# Sequence Changes in a Minibinder Against the SecA ATPase RNA Helicase Target

The target is the export cytoplasm protein SecA ATPase RNA helicase from Bacillales, in a sequence that may be a single domain of it.

Target sequence: MIEIKVNEQILPAQLATVFAASGIKRPVDDLDRLHQMLQHANLLITAWDGEKLVGVARSLTDYSYCCYLSDLAVDQQVQAKGIGRALIEETKKTNRRQRYAHPSSFKRSDGLLSKSRV

Starting binder sequence: QLSDEELVKAKEKVAEIIEYFNSDPKGVKLEPDEDEGNFIAYLVFRDDEDGDDILFVVPIYIN

The predicted pose of the binder on its target:
């Protein structure tokens, strides 16, 4: 019943609602600030109970060496359902997926150097 | 200076987050933040596929 989505767009008001429901300390009354936070983060993992946003993991990451997991927020009414774990697992999985999608991160077993030579 | 009680709470939250990664970190560092009652966790994991490390930086908030 809980669905995890990668980089699904959400409204600042939806982010405010899940932040408030989670108890995370964020500026839930400043929708312009929340909008900026959504615009400037490059990895957003969301958890959905039907159409209801119940969790977020919002990160700034280079997909290679560093991931700043700025917000990890789960609605307190559903915290016992493993949503925090699912958000972290997808964050980890997406970082690995994007790391190996870039040619310079691809390991070469045949002696070729980087794809920048091609 | 942060209290011993606040440090214990921060360590408990870090442990919970580490379990969500479902792997053992290669390194863990917990530092107080400038904000009172806040910490920053630095979690280093080794990528088994290429042997390189990835750093997760996680703010920890104490109520």
């Amino acid at each position: 019943m809980i669905e995890i989505k990668v980089n699904e767009q959400i409204l600042p008001a939806q982010l405010a609602t899940v932040f408030a429901a989670s108890g995370i300390k964020r500026p839930v009354d400043d929708l312009d600030r929340l909008h900026q936070m959504l615009q400037h983060a490059n990895l957003l993992i969301t958890a959905w109970d039907g159409e209801k946003l119940v969790g977020v993991a919002r990160s700034l990451t280079d997909y290679s060496y560093c991931c700043y997991l700025s917000d990890l927020a789960v609605d307190q009414q559903v915290q016992a359902k493993g949503i925090g774990r699912a958000l972290i697992e997808e964050t980890k999985k997406t970082n690995r997926r994007q790391r190996y999608a870039h040619p310079s991160s691809f390991k070469r077993s045949d002696g070729l150097l980087s794809k920048s030579r091609v | 200076q942060l209290s011993d009680e606040e440090l214990v709470k921060a360590k408990e939250k870090v442990a919970e987050i580490i379990e969500y990664f479902n792997s053992d970190p290669k390194g863990v560092k917990l530092e107080p933040d400038e904000d009172e009652g806040n910490f920053i966790a630095y979690l280093v994991f080794r990528d088994d596929e290429d042997g390189d490390d990835i750093l997760f930086v996680v703010p920890i908030y104490i109520n």

All structures and binding effects described here are computed from models, and none has been tested by experiment.

## 1. Trial 1: L55N + F56N

Both substitutions fall on neighbouring residues of the binder's third strand. L55 pairs through its backbone with the target's Y65 and C67, while the side chain of F56 packs against the target's C67. Each gives way to asparagine, which is smaller and polar.

The pair is predicted to be strongly damaging, and the working design remains the starting sequence. The model no longer settles on a reliable placement for the binder, so no new contacts can be read for N55 or N56. A likely reason is the loss of nonpolar bulk from this strand, but the trial cannot say which substitution matters more.

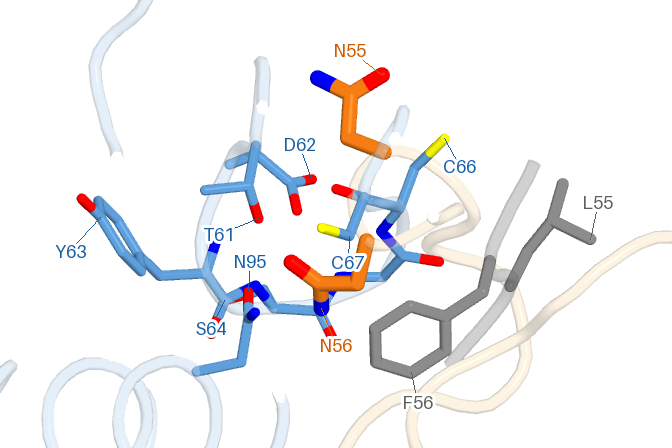
L55N + F56N laid onto the earlier design's pose, with the old side chains in gray, the new ones in orange and target residues including Y65, C66 and C67 in blue. Here and below, any dashes link polar atoms that lie close in one sampled model; a bond that most other predictions lack is treated as absent in the text.

## 2. Trial 2: F21L

F21 sits in the binder's first helix. Its side chain packs on the target's I88, and its backbone hydrogen-bonds to the target's K92. Leucine keeps the position nonpolar but removes the aromatic ring.

This substitution, too, is predicted to be strongly damaging, and F21 stays in place. The modelled complex loses its defined arrangement, which leaves the contacts of L21 unknown. Since leucine is also hydrophobic, the result suggests that the size or aromatic character of phenylalanine matters here, not just its greasiness.

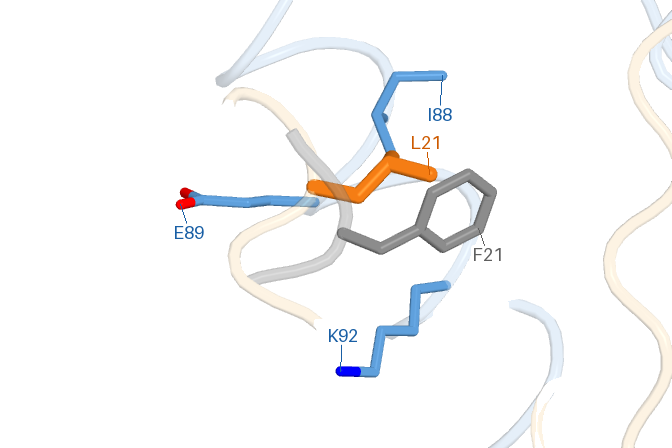
F21L laid onto the earlier design's pose, near the target's I88, E89 and K92.

## 3. Trial 3: D52E

D52, on the third strand, hydrogen-bonds to and packs on the target's Y65 and forms a salt bridge with the target's R99. Glutamate carries the same negative charge on a side chain one carbon longer.

The substitution is predicted to be advantageous, and E52 enters the working design. E52 now packs on R99 and gives up the contacts with Y65. Elsewhere, F21 gains packing on the target's K92, I54 on C66 and V58 on L69, while S23 loses its hydrogen bond to K92 and D47 loses its contacts with Y100. The longer acidic side chain probably suits the positively charged R99, though the scattered gains and losses make the cause hard to pin down.

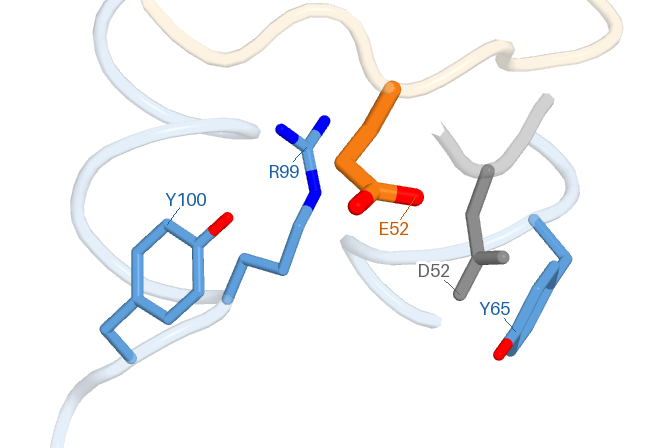
D52E beside the target's Y65, R99 and Y100.

## 4. Trial 4: V57W + P59Y

V57 lies at the centre of the third strand, where its backbone pairs with the target's C67 and L69 and its side chain packs on Y68. Two residues along, P59 packs on the target's Y68 and S70. Both become large aromatic residues.

Together they are predicted to be strongly damaging, so V57 and P59 are retained. No dependable pose emerges from the model, and the contacts of W57 and Y59 stay undetermined. The added bulk may be too much for this stretch of the interface, but the two substitutions are not separated here.

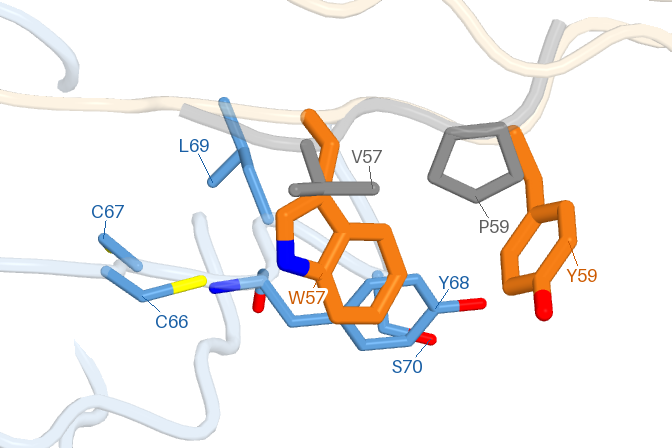
V57W + P59Y laid onto the earlier design's pose, near the target's C67, Y68, L69 and S70.

## 5. Trial 5: F21A + D47E

In the working design, F21 packs on the target's I88 and K92 and keeps its backbone hydrogen bond to K92. D47, on the binder's second strand, packs on the target's R96 and forms a salt bridge with it. Alanine strips F21 down to a single methyl group; glutamate lengthens D47 without changing its charge.

The prediction is again strongly damaging, and neither substitution is kept. The binder has no well-defined position in the model, so what A21 and E47 touch cannot be told. Loss of the large ring at position 21 is a plausible contributor, in keeping with the outcome of F21L, but the share due to D47E remains open.

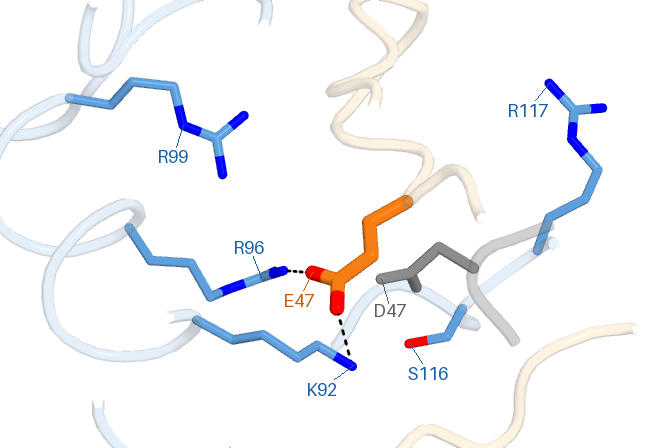
D47E near the target's K92, R96 and R99.

## 6. Trial 6: E19Y + F21T

E19 and F21 both belong to the first helix. The backbone of E19 hydrogen-bonds to the target's R85, and F21 makes the contacts with I88 and K92 described above. Tyrosine replaces an acidic side chain with an aromatic one, while threonine puts a small, partly polar group where the phenylalanine was.

Binding is predicted to suffer badly: the pair is strongly damaging, and the working design is unchanged. The model offers no trustworthy pose from which to read new contacts. T21 lacks the bulk of phenylalanine, which may account for part of the loss, whereas the effect of E19Y alone is unknown.

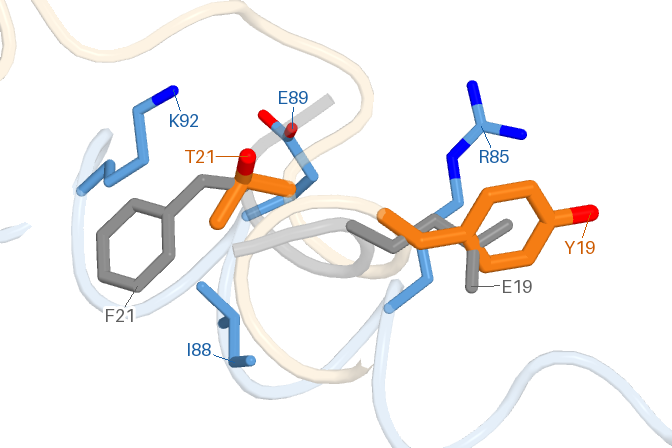
E19Y + F21T near the target's R85, I88 and K92.

## 7. Trial 7: N22P

N22 opens the loop after the first helix and only grazes the target's R85 and E89. Proline makes this position more rigid and removes the polar side chain.

Despite the slight contact being replaced, the substitution is predicted to be strongly damaging, and N22 stays. P22 packs on the target's K92, and the binder's D48 gains a salt bridge with the same lysine. In exchange, neighbouring F21 loses both its packing on K92 and its backbone hydrogen bond to it. Proline's restricted backbone probably disturbs the adjoining phenylalanine, at a cost the new contacts do not repay.

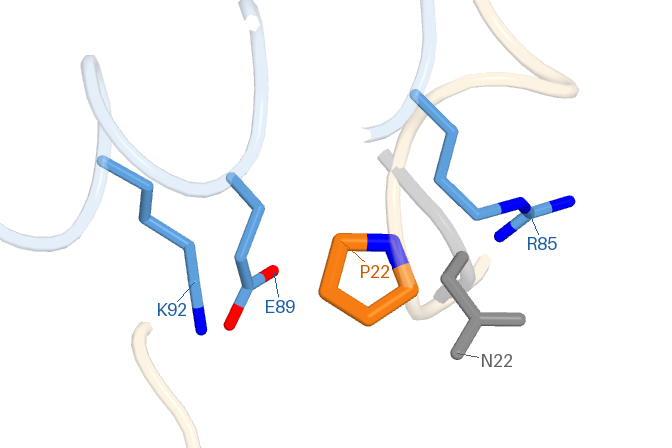
N22P near the target's R85, E89 and K92.

## 8. Trial 8: F56L

F56 packs on the target's C67 from the third strand. Leucine is a hydrophobic replacement, smaller and without a ring.

Even this conservative change is predicted to be strongly damaging, and F56 is retained. L56 still packs on C67, so the listed contacts do not explain the size of the loss. One possible reading is that the position needs the fuller aromatic side chain.

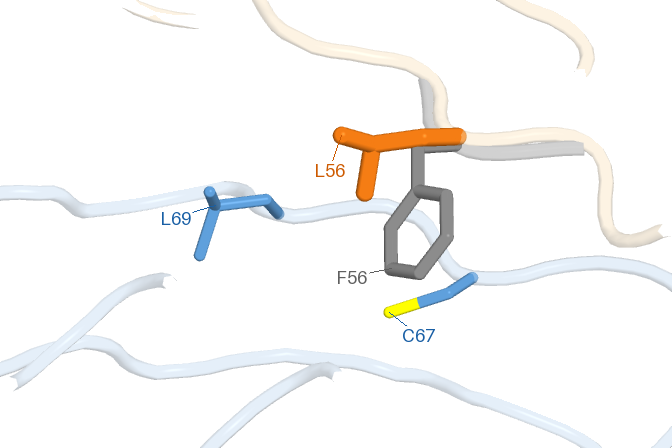
F56L near the target's C67 and L69, with the old binder laid onto the new pose.

## 9. Trial 9: D53F + L55I

D53, on the third strand, lies at the edge of contact with the target's S64. L55 contributes backbone pairing with Y65 and C67. The first substitution trades an acid for a large aromatic residue; the second merely moves a branch within a hydrophobic side chain.

The combination is predicted to be damaging, though less severely than most changes so far, and it is not carried forward. I55 preserves the backbone pairing, and the backbone of F53 hydrogen-bonds to the target's R99. E49 gains a salt bridge with R96 and F56 gains packing on K92, but D50 loses its salt bridge with R99 and I54 loses its packing on S64 and C66. Weaker charge pairing at R99 may contribute, without showing which substitution is responsible.

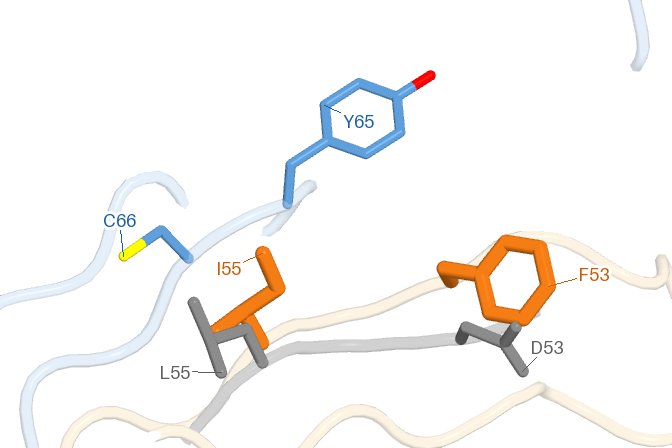
D53F + L55I near the target's Y65 and C66.

## 10. Trial 10: S23E

S23 is a loop residue with no steady contact to the target in the working design. Glutamate introduces a longer, negatively charged side chain close to the target's K92 and R96.

The new charge is predicted to be damaging, and S23 stays. E23 does form salt bridges with both K92 and R96. However, E49 loses its packing on R96, and I54 loses its packing on S64 and Y65. The added acid may compete with E49 for R96, so that a gain in one place is paid for in another.

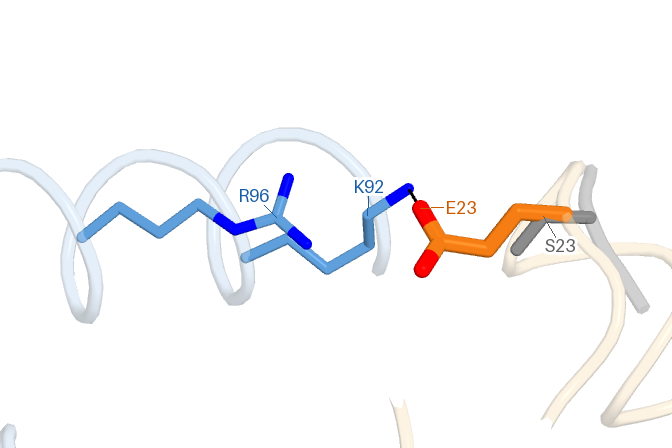
S23E near the target's K92 and R96.

## 11. Trial 11: E52L + I54L

E52 packs on the target's R99, and I54 packs on S64, Y65, C66 and N95. Both become leucine, which removes a charge at position 52 but keeps position 54 hydrophobic.

The pair is predicted to be strongly damaging, leaving E52 and I54 in the working design. L52 packs on S64, Y65, C66, C67 and N95, while L54 shifts to C67 and K92. More contacts at position 52 thus do not bring better predicted binding. Loss of the acidic partner for R99 is a reasonable suspect, but the changes are not isolated from each other.

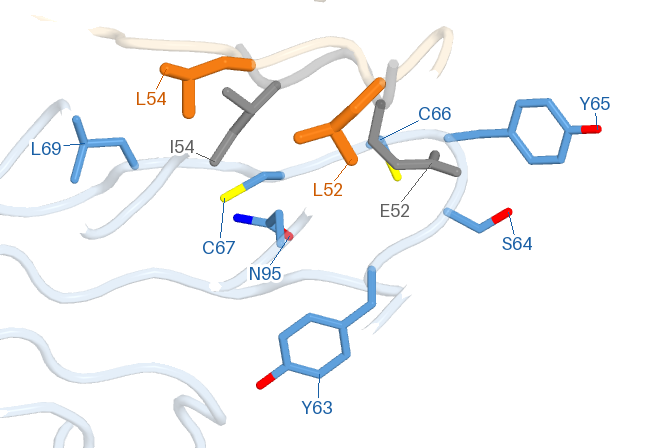
E52L + I54L near the target's S64, Y65, C66, C67 and N95, with the old binder laid onto the new pose.

## 12. Trial 12: P59K

P59 packs on the target's Y68 and S70 near the end of the third strand. Lysine replaces its compact ring with a long, flexible, positively charged chain.

The substitution is predicted to be strongly damaging, and P59 remains. K59 makes only marginal contact with Y68, L69 and S70. E49 gains a salt bridge with R96, but E52 no longer packs on R99, nor V58 on L69. A flexible chain probably settles against this surface less well than the compact proline.

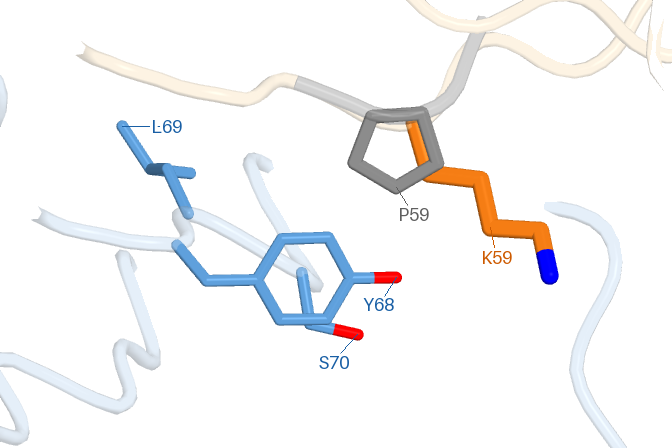
P59K near the target's Y68, L69 and S70.

## 13. Trial 13: Y20L

Y20, in the first helix, packs on the target's L72, G84, R85 and I88. Leucine is smaller and fully nonpolar, with neither ring nor hydroxyl.

Here the substitution is predicted to be advantageous, and L20 joins E52 in the working design. L20 keeps the packing on G84, R85 and I88 but loses L72. The contact list therefore does not account for the gain; a compact nonpolar side chain may simply suit this site better.

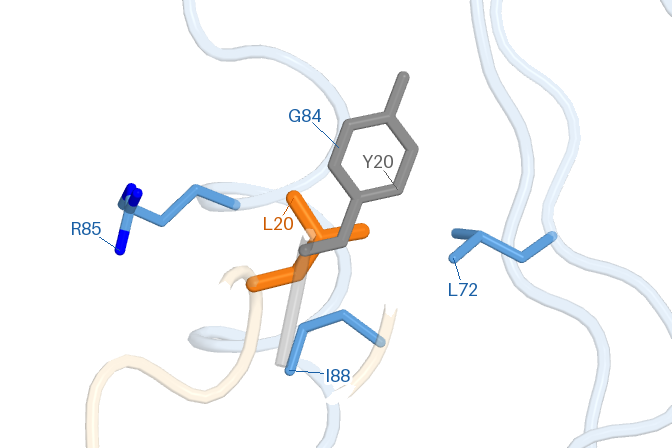
Y20L near the target's L72, G84, R85 and I88.

## 14. Trial 14: I54T + Y61D

I54 packs on the target's S64, Y65, C66 and N95, and Y61, in the loop after the third strand, packs on R26. Threonine brings a hydroxyl to position 54, while aspartate makes position 61 shorter and acidic.

Taken together, the substitutions are predicted to be advantageous, and both are carried forward. The side chain of T54 hydrogen-bonds to the backbone of S64 and to R99, and still packs on C66. D61 packs on K25 instead of R26. The new hydrogen bonds at position 54 may help, but the gain belongs to the pair and cannot be assigned to either member.

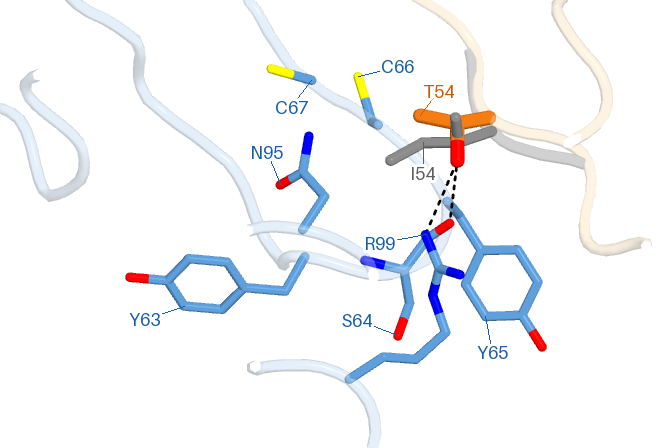
I54T near the target's S64, Y65, C66, N95 and R99.

## 15. Trial 15: D61N

D61 packs on the target's K25. Asparagine has nearly the same size but no charge.

This substitution is predicted to be tolerated, with binding expected to be about the same. It brings no clear gain, so D61 stays in the working design. N61 also packs on K25, which suggests that the negative charge adds little at this position.

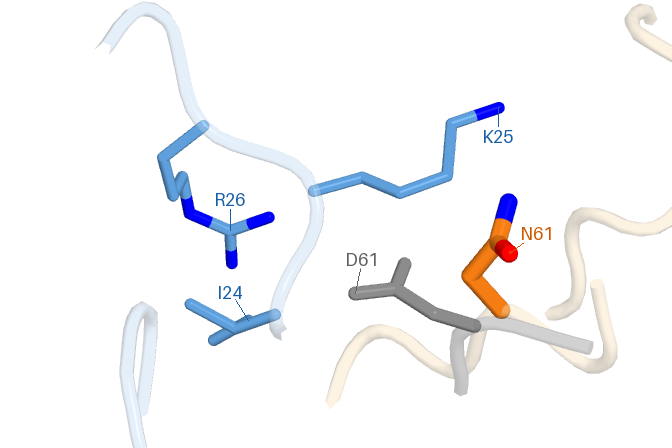
D61N near the target's I24, K25 and R26.

## 16. Trial 16: P59L

P59 still packs on the target's Y68 and S70. Leucine is hydrophobic and uncharged, but more flexible than proline.

It is predicted to be strongly damaging, and the proline is kept. L59 reaches towards R26, Y68, L69 and S70 without packing firmly on any of them. Because an uncharged residue also fails here, the charge of lysine is unlikely to be the whole explanation for P59K; the compact shape of proline seems to matter.

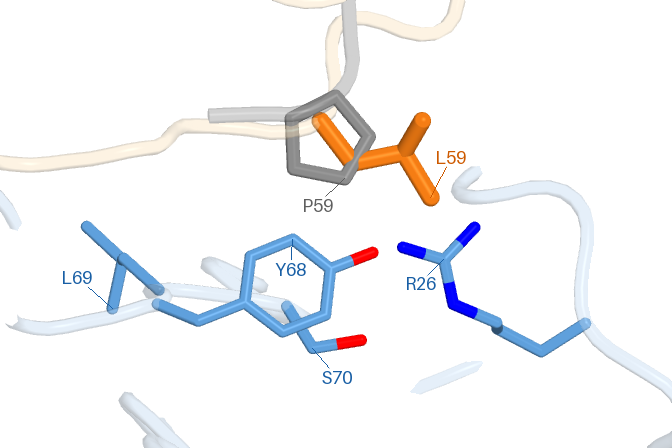
P59L near the target's R26, Y68, L69 and S70.

## 17. Trial 17: F56R

F56 packs on the target's C67. Arginine exchanges the aromatic ring for a long, positively charged side chain.

The prediction is strongly damaging, and F56 is retained. The model finds no stable placement for the complex, so the contacts of R56 cannot be described. Losing the aromatic side chain is a likely factor, and a positive charge near the target's K92 may add to the problem.

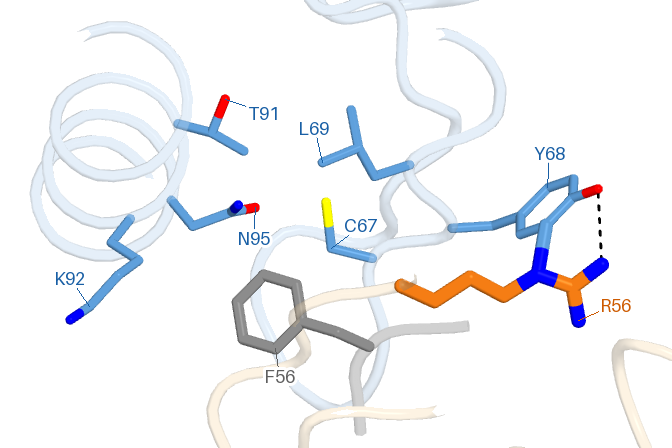
F56R near the target's C67, Y68, K92 and N95.

## The resulting design

The best design overall is the one that carries Y20L, D52E, I54T and Y61D. Its binding is predicted to be far better than that of the starting sequence, and its modelled interface is well defined.

Final binder sequence: QLSDEELVKAKEKVAEIIELFNSDPKGVKLEPDEDEGNFIAYLVFRDDEDGEDTLFVVPIDIN

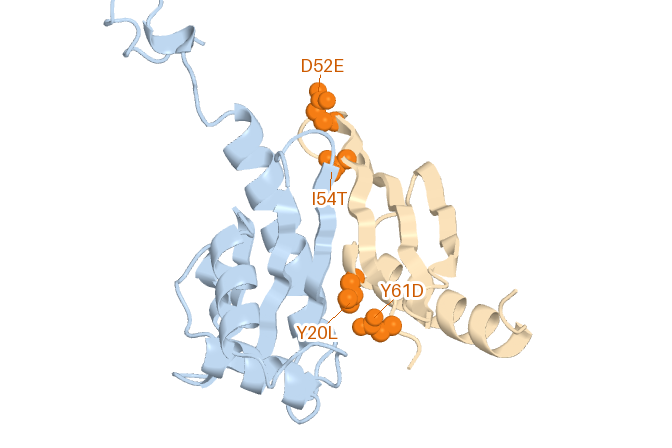
The whole final complex, with the target in pale blue, the binder in pale orange and the side chains that differ from the start as orange spheres.

## What this target wants from a binder

The predictions favor a third strand that pairs with the target's strand from Y65 to L69 and presents well-fitted side chains. F56 should stay aromatic: leucine and arginine each fail alone, and asparagine fails as part of a pair. P59 should stay proline, since lysine and leucine both lose its firm packing on Y68 and S70. L55 and V57 supply backbone pairing, but their side chains were changed only alongside others, so their individual needs are less certain.

On the first helix, F21 belongs against I88 and K92. Leucine fails there alone, and alanine and threonine fail in combinations. The following N22 is best not replaced by proline. Position 20 favors leucine over tyrosine against G84, R85 and I88.

The target's R96 and R99 call for acidic partners, a role filled by D47, E49, D50 and E52. Glutamate is favored over aspartate at position 52, but more negative charge is not always better, as S23E shows. Threonine at position 54 looks promising, with its benefit shared with Y61D, and position 61 accepts either aspartate or asparagine against K25. Above all, the predictions advise against judging a substitution by the number of contacts it gains: several that add contacts are still expected to weaken binding.